How can a binder grip a surface where exposed hydrophobic side chains lie among charged ones? Covering the former is favorable, but charges stripped of water need new partners. The bacterial CdiI immunity protein domain-containing protein poses this problem to a nanobody across a patch of helices and loops.

Target sequence: MKYQPKLSIIRSLLFTYSFENYDDVERELFITSKNINNNKELSELFDGLTKPDFISYEPARRKWYIDTLNHFLSTDEDFESVFHLFDTYFDDEIIDKRQFMHILLECLERYEAEIGEK

Starting nanobody: EVQLVESGGGVVQPGGSLRLSCAASGFTISSYTMYWYRQAAGIERELIAAITRGGRLYYVDSVKGRFTISRDNSENTMYLQMNSLRAEDTGLYYCARHIDGSTGDSFLPNLIWGQGTLVTVSS

Modelled complex:
Amino acid sequence: MKYQPKLSIIRSLLFTYSFENYDDVERELFITSKNINNNKELSELFDGLTKPDFISYEPARRKWYIDTLNHFLSTDEDFESVFHLFDTYFDDEIIDKRQFMHILLECLERYEAEIGEK
Amino acid sequence: EVQLVESGGGVVQPGGSLRLSCAASGFTISSYTMYWYRQAAGIERELIAAITRGGRLYYVDSVKGRFTISRDNSENTMYLQMNSLRAEDTGLYYCARHIDGSTGDSFLPNLIWGQGTLVTVSS
């Protein structure tokens, strides 16, 4: 079954950063400690808190995330709707949402490649 | 060289006050979430307060309303104002920041620590 590209699944992947996802204080403070407008620090955050969820998904779902990001990044999509009314623990406002999504895509592609090598 | 130097510890009676300082060198304090931890004898270090890069504040319930974390970016120094001190507040107080490059692959946080300053609340 083919999944259609859909912005709402990006929000589901980012839910681990949500203010409504109560975790221990050290995790919340770890999220705040990363400057999400610095590409290296953003990648470190995804490696820590996005990667475990992503690698746990079935292959078709992992592909769906990657295909969705590729699709919308090939357009002029600004991703504003992903963050609308989406309260996160980030200590920064996202200056460049498209760059945020490029970094997310790079990370997910790396995680997928690592799974294939095992 | 990154350094954190705590000071201001001492002996105080219950109900008393102390002000701890954490002087930072080798980095800009406002570029990191900064933490206060304490360690009583026989117990693991516990997080008691934090101030984020953007200035948001966190306190553990046992110190809330009694302790106030702050920083002075022009002095590159963080503070912990401790009021209404209790015997259970006795311990070594450390300031800390995250190591560069930390991820969530292991138990968090991975911190750089100062040497600590001793607070003794004697009844």

All structures and binding effects here are computed, not measured. Numbering runs sequentially along each chain, without an antibody scheme. Mutations are always in the binder, and each variant is built from and compared with the incumbent, the best design so far.

## Variant 1

Q: What does aspartate in place of Gly104 do in CDR3?

A: It is predicted to be tolerated, ranking about level, and the incumbent stays. Glycine grazes target Phe30 and Gly48; aspartate grazes only Phe30. Binder Asp105 and Phe107 gain packing, but Asp105 also nears the like-charged target Asp24, so the effects may cancel.

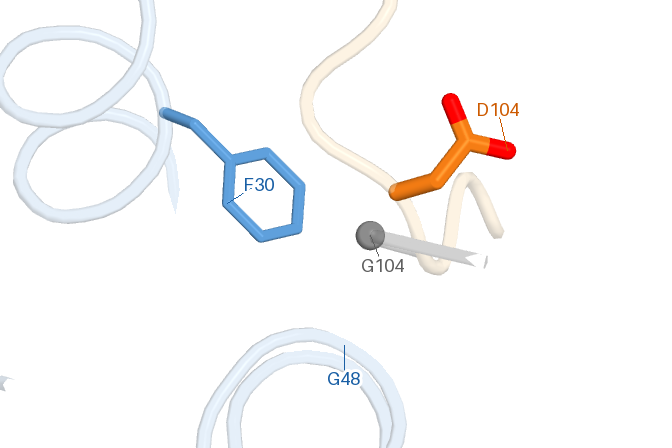
Aspartate (orange) in place of Gly104 (gray), with target Phe30 and Gly48 (blue). Only one of the repeated predictions is pictured each time, with dashes for its possible hydrogen bonds; a bond that most other predictions lack is treated as absent in the text.

## Variant 2

Q: How does glutamate in place of Arg56 (CDR2) fare alongside isoleucine in place of Thr103 and valine in place of Leu108 (both CDR3)?

A: Predicted binding is far weaker. Arg56 had salt-bridged target Asp91 and hydrogen-bonded the backbone of target Tyr89 and Phe90. Thr103 lay against target Glu44, and Leu108 brushed target Glu26. No reliable pose emerges; charge repulsion is plausible, but no mutation is isolated.

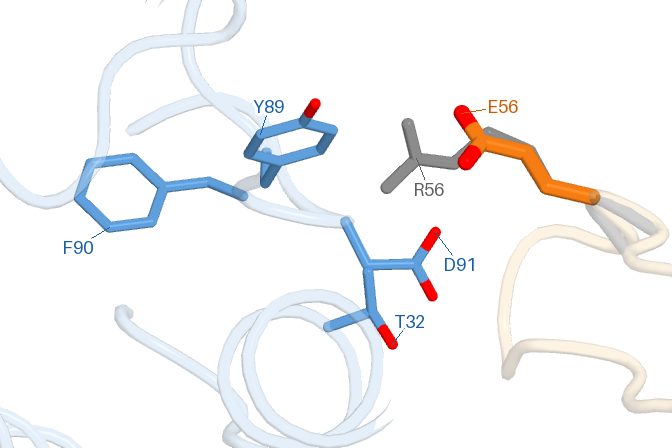
Glutamate in place of Arg56, overlaid on the earlier pose, with target Tyr89, Phe90 and Asp91.

## Variant 3

Q: What follows from serine in place of Tyr58 in CDR2?

A: Computed binding goes down. The tyrosine rested on target Val25, a hydrophobic contact that serine is probably too small to keep, though the new pose is uncertain.

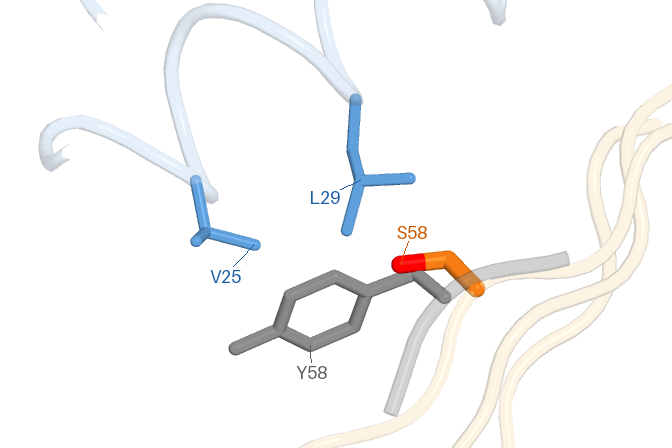
Serine in place of Tyr58, with target Val25 and Leu29.

## Variant 4

Q: How does CDR3 respond to proline in place of Gly104?

A: The variant ranks worse and cannot be placed with confidence. Glycine only skimmed target Phe30 and Gly48, and aspartate was tolerated, so proline's constrained backbone may be the difficulty.

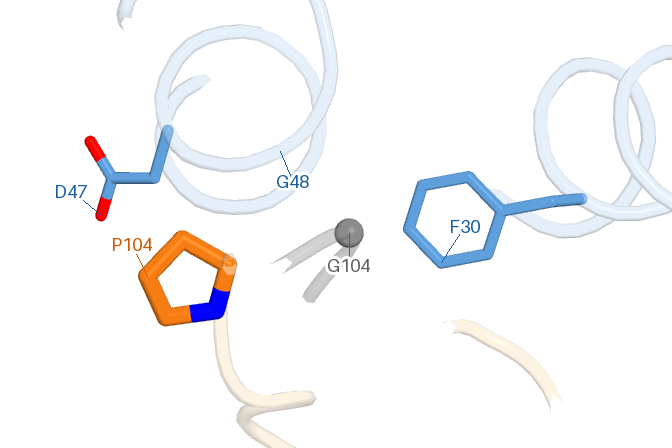
Proline in place of Gly104, with target Phe30, Asp47 and Gly48.

## Variant 5

Q: What about tyrosine in place of Thr52 in CDR2?

A: Predicted affinity decreases sharply. Threonine sat against target Thr32 while hydrogen-bonding target Asp91. A bulky ring may not fit there, although no dependable pose shows this.

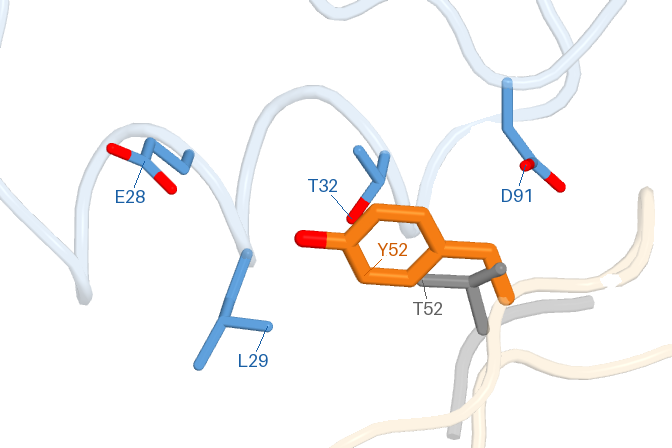
Tyrosine in place of Thr52, with target Leu29, Thr32 and Asp91.

## Variant 6

Q: What happens with isoleucine in place of Ser102 in CDR3?

A: Computed binding goes down steeply. Serine hydrogen-bonded target Lys34 through both backbone and side chain. Isoleucine lacks the hydroxyl and may crowd this version of the loop, but its placement is unresolved.

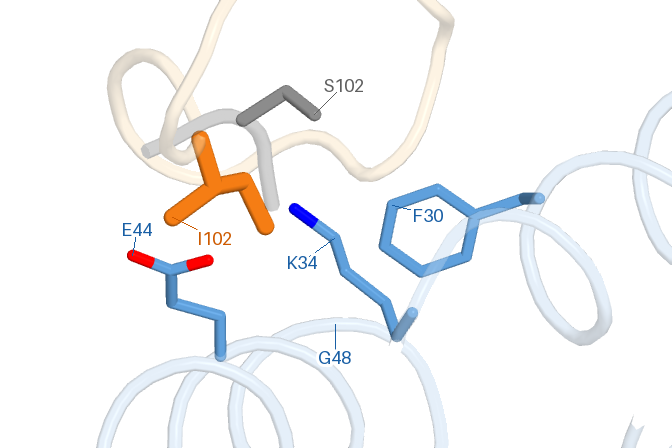
Isoleucine in place of Ser102, with target Phe30, Lys34 and Glu44.

## Variant 7

Q: What if CDR3 carries proline in place of Gly101, methionine in place of Ser102 and leucine in place of Pro109?

A: The combination ranks far worse. Previously, Gly101 grazed target Lys34 and Glu44, Ser102 bonded to that lysine, and Pro109 leaned on target Glu26. Adding one proline and removing another could reshape the loop, but no trustworthy pose results and the three effects cannot be separated.

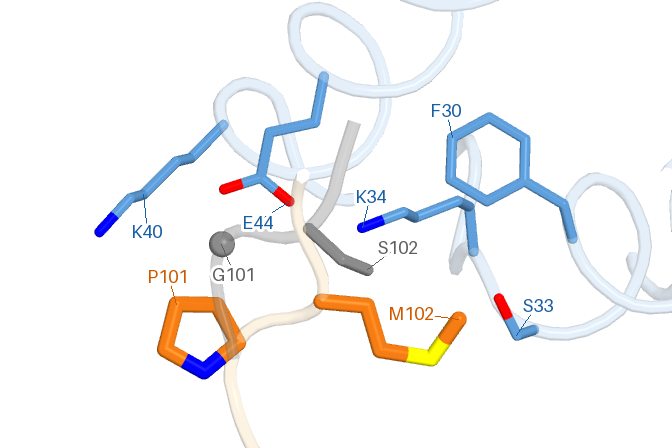
Methionine in place of Ser102 and proline in place of Gly101, with target Phe30, Lys34 and Glu44.

## Variant 8

Q: How does arginine in place of Ser106 fare in CDR3?

A: Predicted binding is stronger, and this variant becomes the incumbent. Serine had no lasting target contact, whereas arginine forms salt bridges with target Asp24 and Glu26, suggesting that a long, positive side chain suits this acidic pair. Binder Phe107 adds a backbone hydrogen bond to target Glu26, while Ser102 loses its side-chain bond to target Lys34.

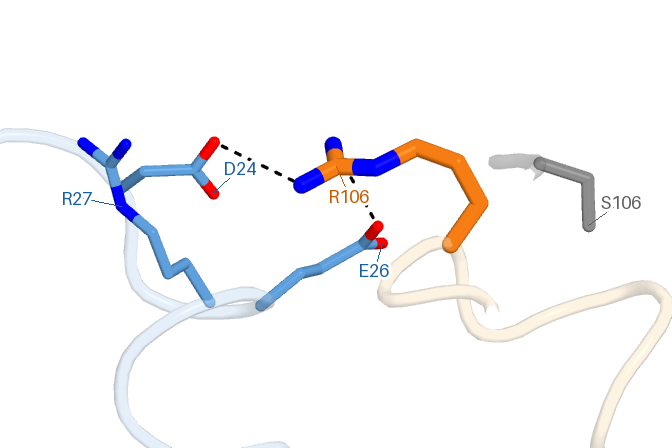
Arginine in place of Ser106, the old binder overlaid on the new pose, with target Asp24 and Glu26.

## Variant 9

Q: What does valine in place of Ser102 do in CDR3?

A: It is predicted to be severely damaging. Valine keeps the backbone bond to target Lys34 and gains contact with target Phe30. However, binder Arg106 loses its salt bridge to target Asp24, and Thr33 its hydrogen bond to target Thr32, so the cost may lie in shifts elsewhere.

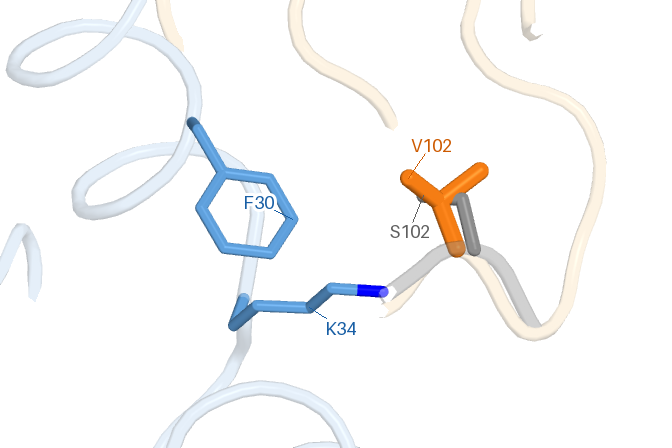
Valine in place of Ser102, with target Phe30 and Lys34.

## Variant 10

Q: What comes of valine in place of Ala50 and glycine in place of Arg53 (both CDR2), plus alanine in place of Thr103 (CDR3)?

A: Predicted affinity decreases greatly, with no convincing pose. Ala50 had touched target Leu29, and Thr103 target Glu44 and Asp47. Arg53 had hydrogen-bonded the target backbone and salt-bridged target Asp91 and Asp92. Removing that network probably matters, though all three mutations could contribute.

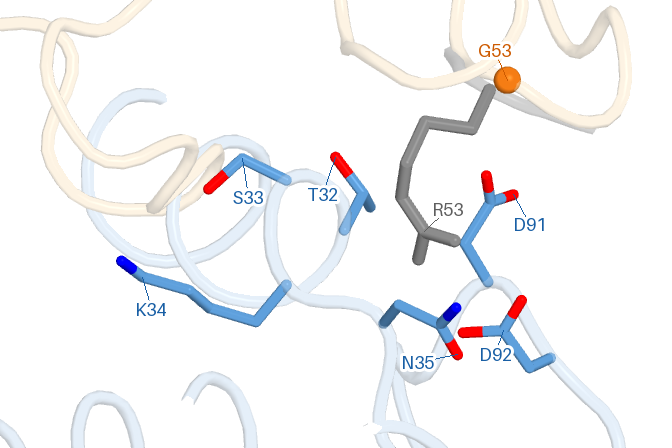
Glycine in place of Arg53, overlaid on the earlier pose, with target Thr32, Lys34, Asp91 and Asp92.

## Variant 11

Q: What about valine in place of Thr33 in CDR1?

A: Computed binding goes up, and the mutation is carried forward. Threonine hydrogen-bonded target Thr32 and lay against target Ser33; the similarly shaped valine nestles against both. Binder framework Leu47 also meets target Val25. Nonpolar packing seems more useful here than the hydroxyl.

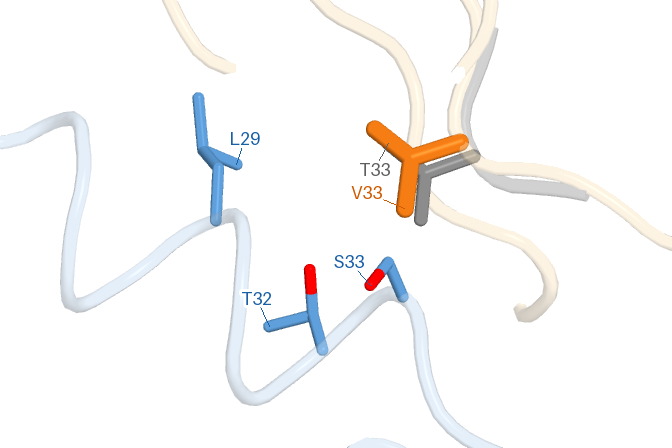
Valine in place of Thr33, with target Leu29, Thr32 and Ser33.

## Variant 12

Q: How does CDR2 respond to asparagine in place of Thr52?

A: The variant ranks far worse, and its pose is uncertain. Asparagine can hydrogen-bond, but like tyrosine it may lack the shape to meet target Thr32 and Asp91 together as threonine does.

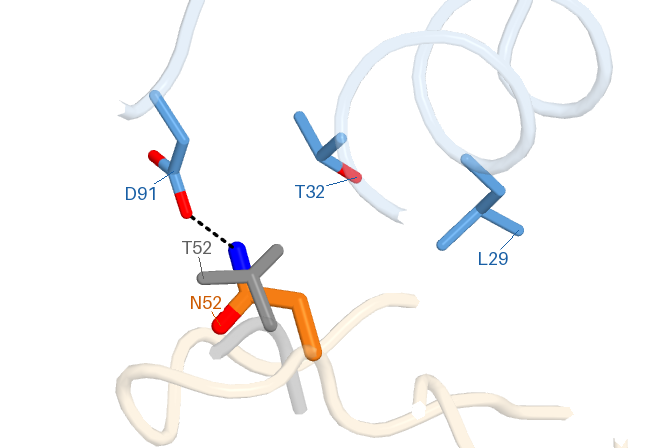
Asparagine in place of Thr52, with target Thr32 and Asp91.

## Variant 13

Q: What if CDR3 carries aspartate in place of Gly104, tyrosine in place of Asp105 and leucine in place of Phe107?

A: The set is predicted to be advantageous and joins the incumbent. Asp105 touched target Phe30 and Leu49; tyrosine spreads over target Glu26, Arg27 and Phe30. Leu107 keeps the backbone bond to target Glu26 but gives up target Leu29, and position 104 still only grazes the surface. Binder Arg106 loses its bridge to target Asp24, and Leu47 its contact with target Val25. Trading an acid for an aromatic ring beside an acidic patch may outweigh these losses, but no mutation can be credited alone.

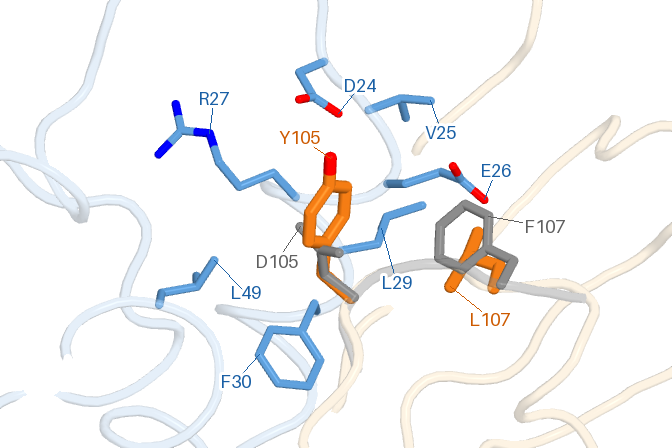
Tyrosine in place of Asp105 and leucine in place of Phe107, with target Glu26, Arg27, Leu29 and Phe30.

## Variant 14

Q: How does valine in place of Ser102 fare in this CDR3?

A: Predicted binding is essentially unchanged, and the incumbent keeps serine. Both residues bond to target Lys34 through their backbone. The same mutation ranked far worse in variant 9, so its effect appears to depend on the surrounding binder residues.

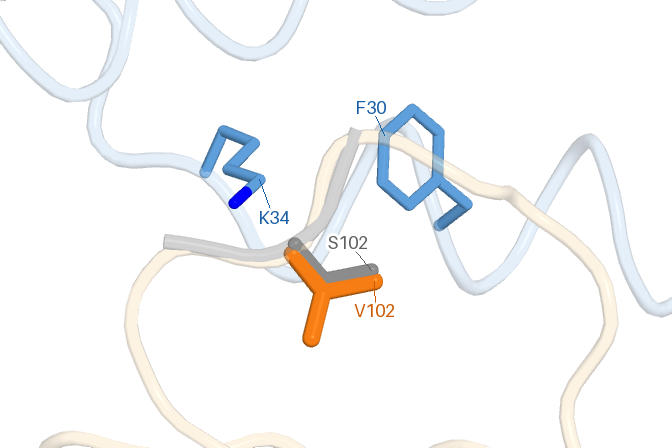
Valine in place of Ser102, with target Phe30 and Lys34.

## Variant 15

Q: What happens with asparagine in place of Arg53 in CDR2?

A: Computed binding goes down sharply. Arginine hydrogen-bonded the backbone of target Thr32 and Lys34 and salt-bridged target Asp92. No reliable pose emerges, but asparagine presumably lacks the reach and charge to do likewise.

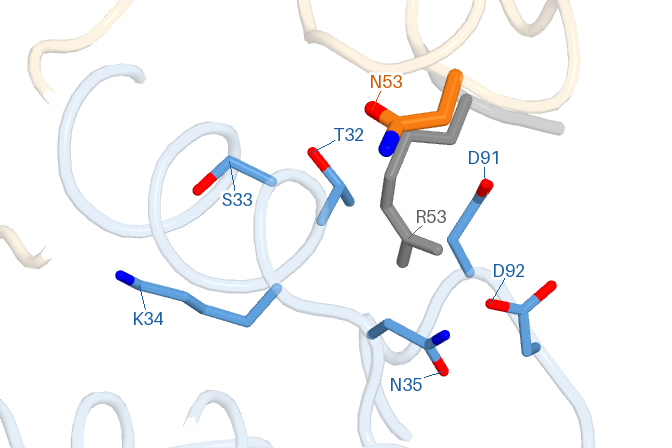
Asparagine in place of Arg53, with target Thr32, Lys34 and Asp92.

## Variant 16

Q: What does lysine in place of Arg53 do?

A: It ranks worse, though by less than asparagine. Lysine preserves the hydrogen bonds and salt bridge but loses packing against target Ser33 and Asn35. Arginine's broad, flat guanidinium group apparently supplies more than charge.

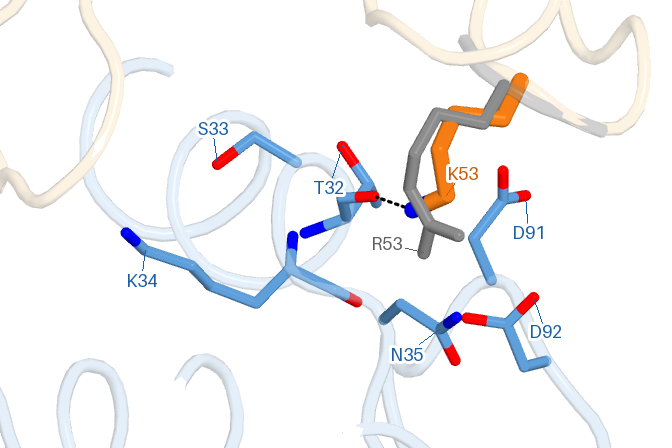
Lysine in place of Arg53, with target Ser33, Asn35 and Asp92.

## What the predictions favor

The best design is variant 13, which ranks far better than the start and has a confidently predicted interface. It carries Val33, Asp104, Tyr105, Arg106 and Leu107.

Final sequence: EVQLVESGGGVVQPGGSLRLSCAASGFTISSYVMYWYRQAAGIERELIAAITRGGRLYYVDSVKGRFTISRDNSENTMYLQMNSLRAEDTGLYYCARHIDGSTDYRLLPNLIWGQGTLVTVSS

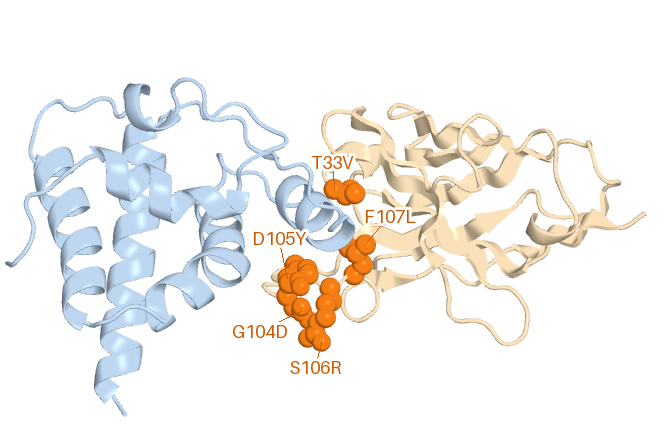
The final complex, with target pale blue, binder pale orange and side chains that differ from the start as orange spheres.

The predictions favor an interface anchored by CDR2: compact, hydroxyl-bearing Thr52, arginines at 53 and 56 facing target Asp91 and Asp92, and aromatic Tyr58 on target Val25. Along the target helix, they favor small, nonpolar binder Val33, while binder Tyr35 and Ala50 cover target Leu29. In CDR3, they favor positive Arg106 near target Asp24 and Glu26, and Asp104, Tyr105 and Leu107 as a set.

They argue against tyrosine or asparagine at binder position 52, shorter side chains at 53 or 58, proline at 104 and, less certainly, an acid at 56. Serine is the safest choice at 102, where a hydrophobic replacement is tolerated in only one of the settings tried.